Client: A phenylalanine sits midway along a target strand at this site on LptC, a periplasmic protein of bacterial lipopolysaccharide export. How does my minibinder meet it?

Target: MIGNFCYHSSVKKVFWLIIMFFVMGCYYDVEPPVIKVEPKITKNDVLLVAKEFKYMGLDVKTRVKSWELISESSIVYKNDEVHLENIEIKFYKKGKIVSVLKGDRGKLYSKKNSAEILTNVVLENYENNTKILSSRLIWDGNRRLIYNTLEDKTTIISREAVLKGTGLRTTPEVYPLELQNVEAVVQ

Starting binder: DTFSFLGYPFDFDKLKIGVRDGYLEFKVDDFIFEFENVDGEVTLKVISPFGISEFNFEDNKDVFAFVKKILSEVDEERQAELLEKLRELLQ

Predicted structure:
Amino acid sequence: MIGNFCYHSSVKKVFWLIIMFFVMGCYYDVEPPVIKVEPKITKNDVLLVAKEFKYMGLDVKTRVKSWELISESSIVYKNDEVHLENIEIKFYKKGKIVSVLKGDRGKLYSKKNSAEILTNVVLENYENNTKILSSRLIWDGNRRLIYNTLEDKTTIISREAVLKGTGLRTTPEVYPLELQNVEAVVQ
Amino acid sequence: DTFSFLGYPFDFDKLKIGVRDGYLEFKVDDFIFEFENVDGEVTLKVISPFGISEFNFEDNKDVFAFVKKILSEVDEERQAELLEKLRELLQ
Repeated sequence: MIGNFCYHSSVKKVFWLIIMFFVMGCYYDVEPPVIKVEPKITKNDVLLVAKEFKYMGLDVKTRVKSWELISESSIVYKNDEVHLENIEIKFYKKGKIVSVLKGDRGKLYSKKNSAEILTNVVLENYENNTKILSSRLIWDGNRRLIYNTLEDKTTIISREAVLKGTGLRTTPEVYPLELQNVEAVVQ
Repeated sequence: DTFSFLGYPFDFDKLKIGVRDGYLEFKVDDFIFEFENVDGEVTLKVISPFGISEFNFEDNKDVFAFVKKILSEVDEERQAELLEKLRELLQ
């Protein structure tokens, strides 16, 4: 019964999500954020200002397009931070878009093949019609991982359920899916 | 001498420059900076080991400001030549 478990009934989809939700997040420790006062960034620290920005992220091994970021503006600073406004990330698998991540602002870390998306963040997967809502999601292109922290409230909306929790770990395919402090709200 | 961009420090000893109509290119290490003027708008494409960035500028003075910063470690005669070629590109 291989295909039915992966594809079909509302019960099976919810069952998979529930199993993943109880994985302890203790193994995946995000380094504590440095809460120390960072140096003030001034206009003298700005390297480049652009109105439209596009970034094509490459798969580490194959060097083909893995993700594509578009924003309405960008500012590049001397500290290698790229600050972005009105962001859209398309995630690819085998040349096809599997999901789209949007947010109001963020940062690109090109050397780390990663991005941080902030404010009104929405990830939508087209294959399973799942939406993930948060105030912050982090994309790690080297590990192909979408995650946040135990302080980031996250809502997952599917046909079968609305789940709320923190400490999201998933992929652009929204599988596997890990969420902590889960409070399920069945639709 | 420790100028960096997108997380990569530049080594200007290996700077190479290419020029043709509507196109100016800098090659530094594994980075390629391509400036292209299409219908009066300048686009910067940065090809790097990490990915490909594409910047559309609102104002040509921002292009000059960026190029002056990236070329700050290049000797003055070569810098002046490159800025002149950039001015020709931005016409």

Consultant: Binder residues 52 to 56 pair with that strand, and binder Phe55 rests against that phenylalanine, Phe53, and target Leu48, Ala50 and Val76. Every structure and outcome here is computed, and none is measured.

Client: What does Leu44→His + Phe57→Tyr do to the binder?

Consultant: Predicted affinity falls sharply. Position 44 loses its faint touch on target Leu48, while Tyr57 still leans on it, and binder Lys69 nears the like-charged target Lys78. Added polarity may suit that leucine poorly.

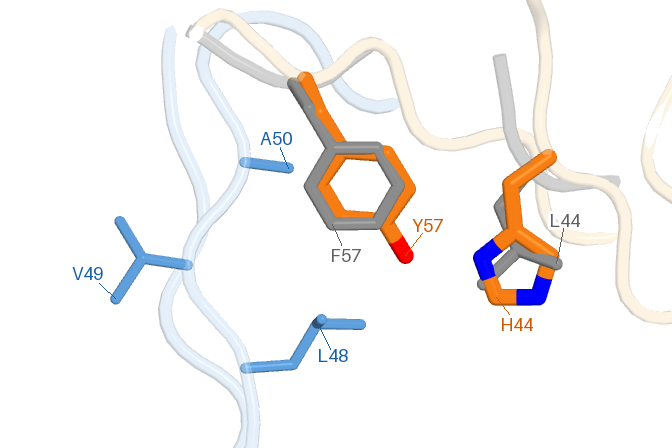
Leu44→His + Phe57→Tyr near target Leu48, with old side chains gray, new ones orange and target residues blue. Here and below, any dashes link polar atoms that lie close in one sampled model; the text goes by what most predictions agree on, which may be fewer bonds.

Client: And Glu54→Lys + Asn56→Gln?

Consultant: Predicted binding is essentially unchanged. Both positions keep their backbone hydrogen bonds to target Lys51, Glu52 and Lys54, which may explain why even a charge reversal is tolerated.

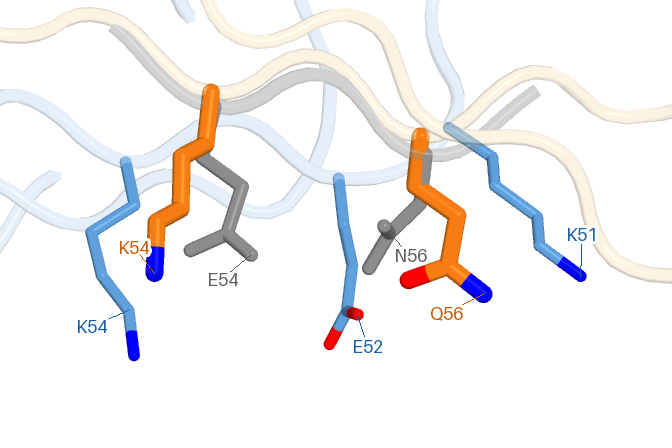
Glu54→Lys + Asn56→Gln with target Lys51, Glu52 and Lys54.

Client: What about Ile17→Val + Phe50→Tyr?

Consultant: The predicted effect is positive, and this becomes the working design. Tyr50 keeps the backbone hydrogen bond to target Tyr55 but loses packing against Ser110 and Lys111. Position 17 makes no steady target contact, so the contacts leave the gain unexplained.

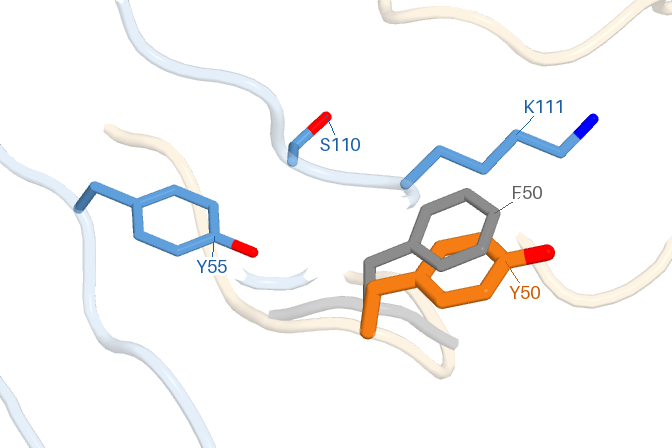
Phe50→Tyr with target Tyr55, Ser110 and Lys111.

Client: How does Leu6→Pro + Tyr50→Asp fare?

Consultant: It is predicted to bind far more weakly. Position 6 gives up packing on target Val76 and its backbone hydrogen bond to Ser110. The binder shifts, and its Ser4 releases target Asp80, although Asp50 still bonds to target Tyr55. Proline may distort the loop.

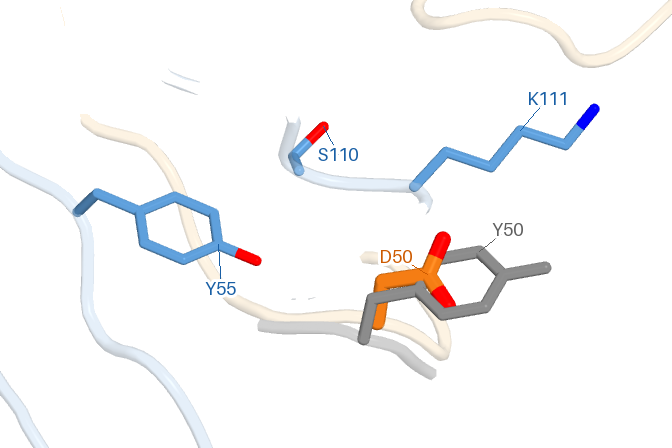
Tyr50→Asp with target Tyr55, Ser110 and Lys111.

Client: Phe55→Met + Phe57→Tyr?

Consultant: Predicted binding is greatly reduced. Met55 reaches target Ala50 and Phe53 but no longer Leu48 or Val76, and Tyr57 also leaves Leu48 as the binder moves. A flexible chain probably covers this hydrophobic patch less well than a ring.

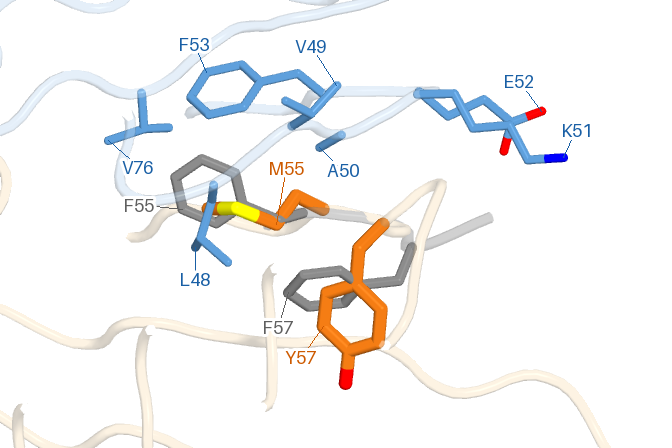
Phe55→Met + Phe57→Tyr with target Leu48, Phe53 and Val76.

Client: What comes of Phe3→Tyr + Ser53→Leu + Phe66→Leu?

Consultant: A large drop in predicted affinity. Leu53 adds contact with target Tyr55 and Leu66 with target Leu47, but Tyr3 leaves Leu47. The repositioned binder also loses contact between its Phe5 and target Val76, and between its Lys69 and target Val46. No single substitution can be blamed.

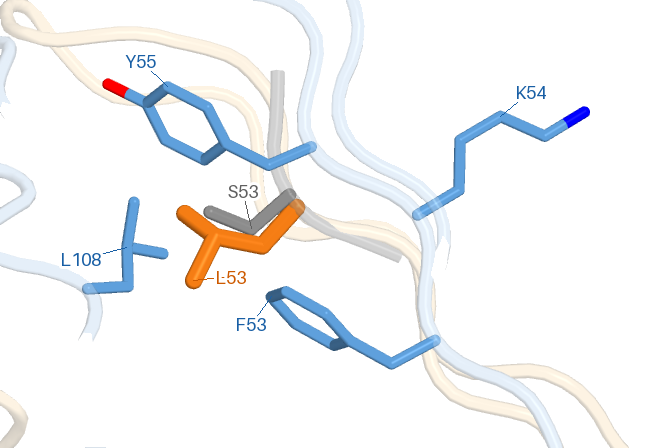
Ser53→Leu with target Phe53 and Tyr55.

Client: And Leu6→Asn + Ser53→Ile?

Consultant: The predicted effect is strongly negative. The binder cannot be placed reliably, so there are no new contacts to read. Replacing Leu6, which lies against target Val76, with a polar residue may contribute.

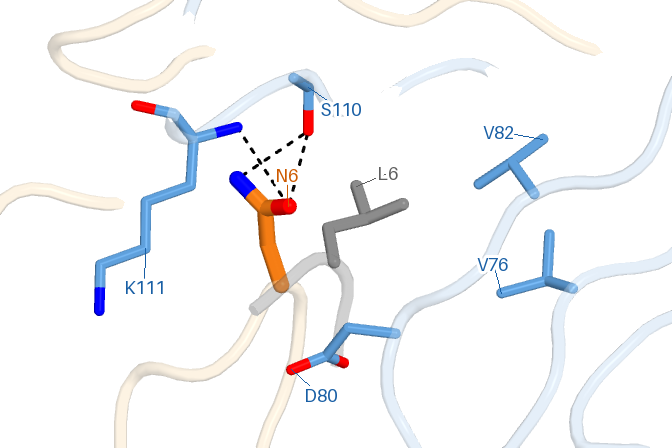
Leu6→Asn with target Val76, Val82 and Ser110.

Client: How about Ser4→Lys + Ser53→Val?

Consultant: This design is predicted to bind much more weakly. Ser4 hydrogen-bonds to target Asp80, whereas lysine only grazes it despite the opposite charge. Val53 retains target Phe53 and adds Tyr55, so the lost bond is a plausible cause.

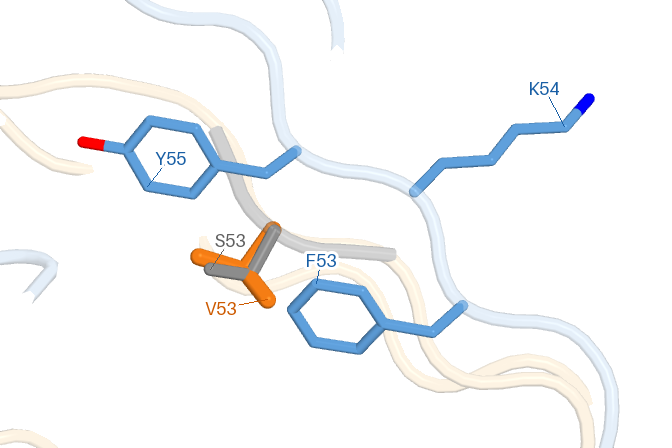
Ser53→Val with target Phe53 and Tyr55.

Client: Leu44→Gln + Ile52→Met?

Consultant: Predicted affinity falls steeply, and no dependable arrangement emerges. In the working design, Ile52 pairs with and packs against target Met56, while Leu44 brushes target Leu48. Either the strand pairing or the binder's own fold might suffer.

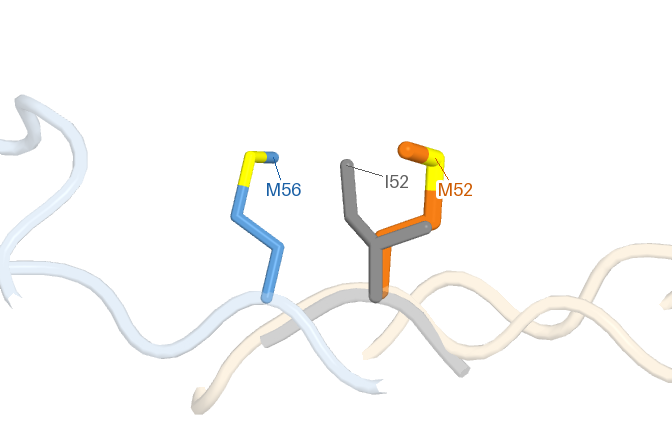
Ile52→Met with target Met56.

Client: What happens with Gly7→Lys + Ile47→Ser + Tyr50→Asp?

Consultant: They are predicted to diminish binding severely. Lys7 forms a salt bridge with target Asp80 but forfeits glycine's backbone bonds to Asp80 and Lys111. Binder Phe3, Ser4 and Phe5 lose target Leu47, Asp80 and Leu48 respectively, suggesting a displaced loop. Asp50 still bonds to target Tyr55, and binder position 47 stays out of contact.

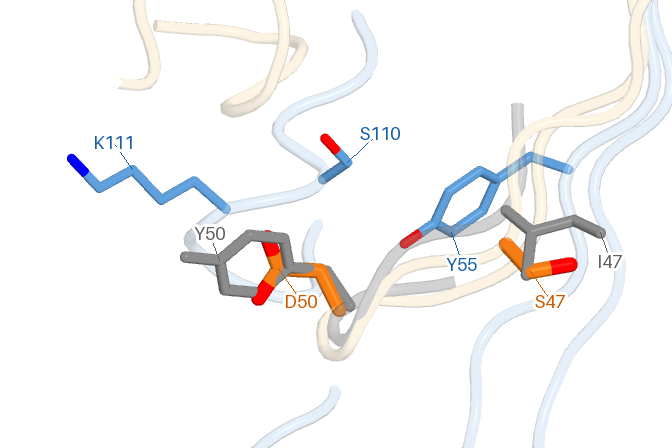
Ile47→Ser + Tyr50→Asp with target Tyr55 and Ser110.

Client: And Phe5→Met + Ser53→Phe?

Consultant: Predicted binding stays about level. The binder shifts, with Met5 keeping target Val76 and trading Leu48 for Leu47. The new ring at 53 extends from target Phe53 to Tyr55 and Ser110, so bulk there can be accommodated.

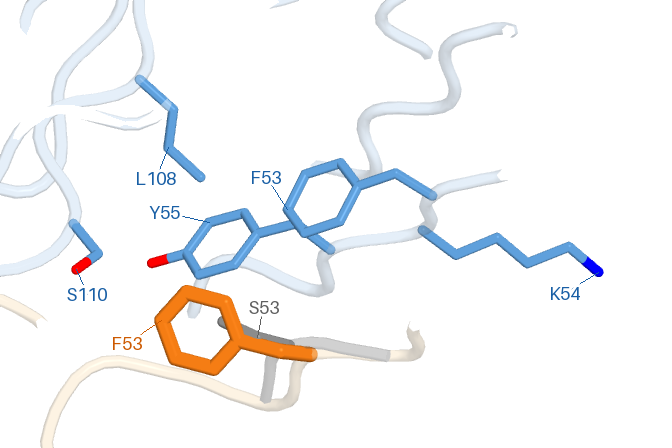
Ser53→Phe with target Phe53, Tyr55 and Ser110.

Client: What of Ile52→Val + Glu58→Asp?

Consultant: The predicted effect is neutral. Valine, branched like isoleucine, preserves pairing and packing with target Met56. Asp58 adds a salt bridge to target Lys51, without evident net benefit.

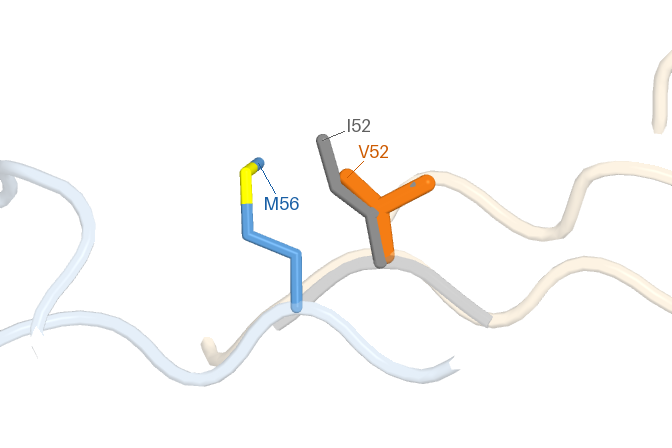
Ile52→Val with target Met56.

Client: Leu6→Met + Asn56→Thr?

Consultant: This is predicted to bind more tightly and becomes the working design. Met6 packs against target Val82 instead of Val76, keeping the backbone bond to Ser110. Thr56 retains target Lys51 and Glu52. Methionine's reach or threonine's preference for strands could be responsible.

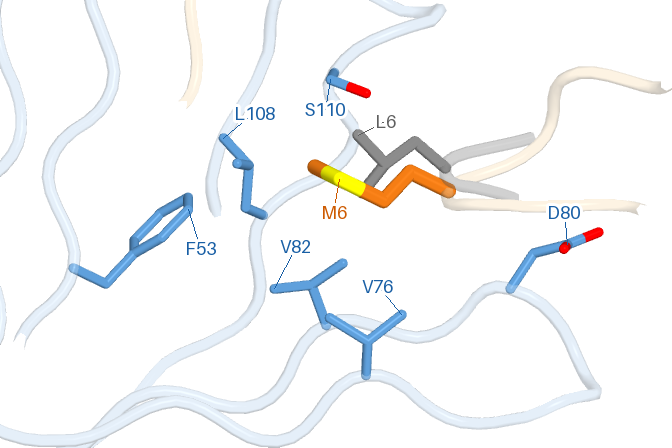
Leu6→Met with target Val76, Val82 and Ser110.

Client: How does Val19→Ala + Glu54→Thr + Lys69→Gln fare?

Consultant: Predicted affinity rises, and all three join the working design. Gln69 bonds to the backbone of target Leu47 instead of Val46, and binder Phe5 and Phe66 gain packing on Leu47. Binder Tyr50 picks up target Lys111 as binder Tyr8 loses it. Thr54 keeps its strand pairing, and Ala19 makes no steady contact. Removing a positive charge near target Lys78 may help.

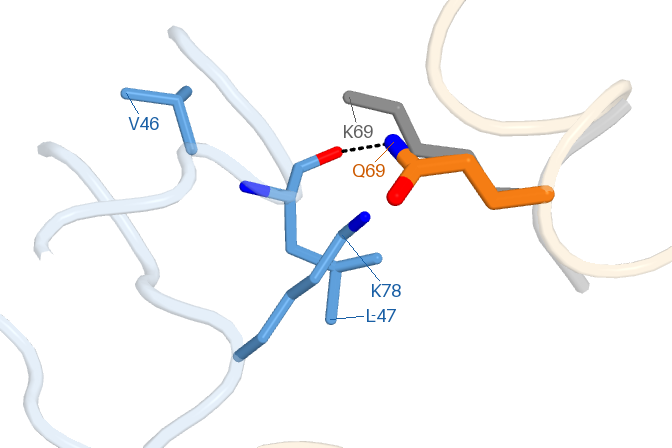
Lys69→Gln with target Val46, Leu47 and Lys78.

Client: And Thr54→Glu + Asp59→Glu?

Consultant: Predicted binding is about the same. Position 54 still pairs with target Lys54, and 59 stays off the interface, although binder Tyr50 loses target Tyr55 and Lys111. This reversal suggests Thr54 contributes little to the preceding gain.

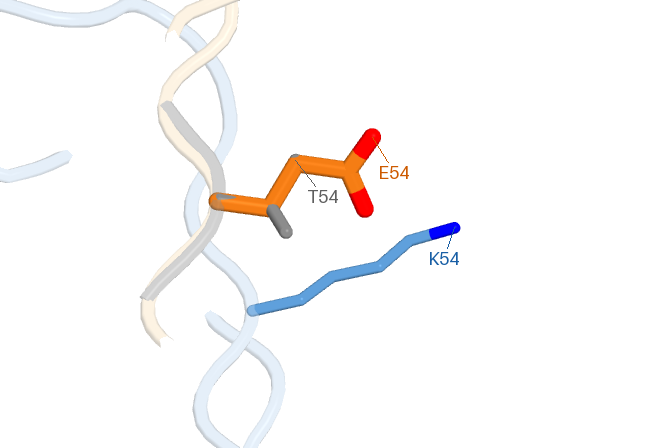
Thr54→Glu with target Lys54.

Client: What about Met6→Asp + Glu58→Asp?

Consultant: The pair is predicted to diminish binding greatly. Asp6 swaps packing on target Val82 for hydrogen bonds to Asp80 and Ser110. Binder Ser4 loses target Asp80, and binder Phe5 loses target Leu48 and Val76. Since Asp58 is tolerated in an earlier design, the charge at 6 is the likelier cause.

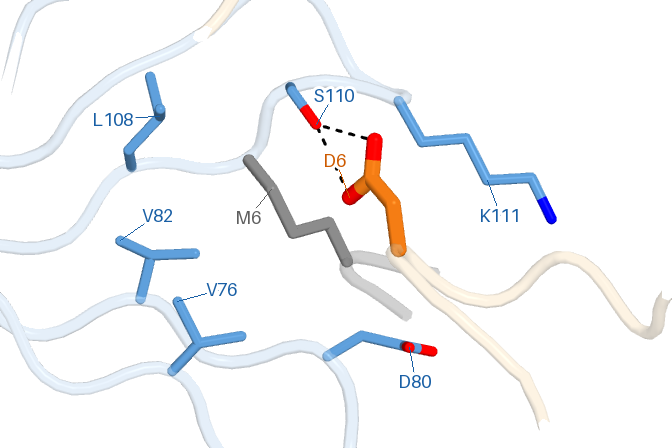
Met6→Asp with target Asp80, Val82 and Ser110.

Client: Phe55→Ser + Phe57→Tyr?

Consultant: Predicted binding is much reduced. Ser55 only skims the target strand, abandoning target Leu48 and Val76. Tyr57 holds Leu48, but binder Phe5 lets go of it, and binder Gln69 loses its bond to target Leu47. Serine is probably too small and polar for this patch.

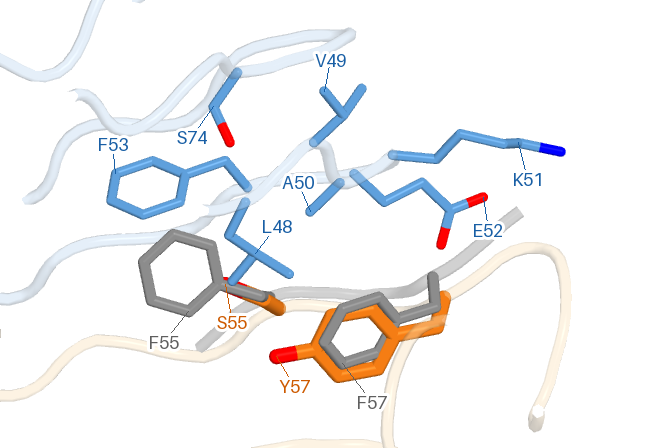
Phe55→Ser + Phe57→Tyr with target Leu48, Ala50 and Phe53.

Client: Which design comes out best?

Consultant: The one carrying Leu6→Met + Ile17→Val + Val19→Ala + Phe50→Tyr + Glu54→Thr + Asn56→Thr + Lys69→Gln. It is predicted to bind far more tightly than the start, with a confidently modelled interface.

Final binder: DTFSFMGYPFDFDKLKVGARDGYLEFKVDDFIFEFENVDGEVTLKVISPYGISTFTFEDNKDVFAFVKQILSEVDEERQAELLEKLRELLQ

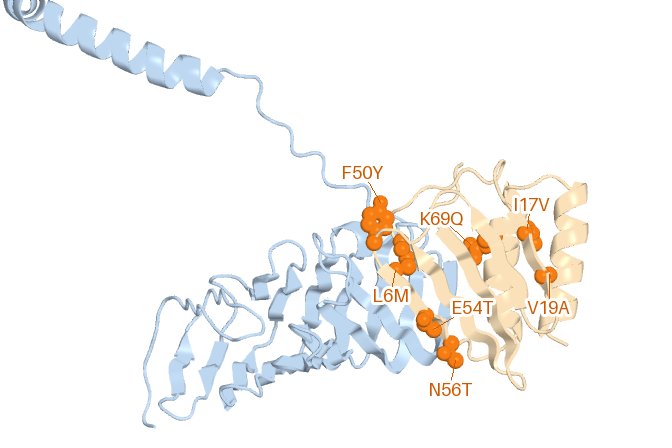
The final complex, with the target pale blue, the binder pale orange and substituted side chains as orange spheres.

Client: So what does this target want from a binder?

Consultant: The predictions favor a binder strand at 52 to 56 paired with target Lys51 through Met56, with binder Phe5, Phe55, Phe57 and Phe66 gathered around target Leu48. They favor keeping binder Ser4 and Gly7 for hydrogen bonds to target Asp80, plus a hydrophobic chain at 6, an aromatic at 50, a branched hydrophobe at 52 and neutral glutamine at 69. Binder positions 54 and 56, which pair through the backbone, accept several polar residues.

They disfavor proline or polar residues at binder position 6, polar replacements at 44, aspartate at 50, losing the ring at 55 and tyrosine at 57. Because these substitutions all come in combinations, each individual preference remains an inference.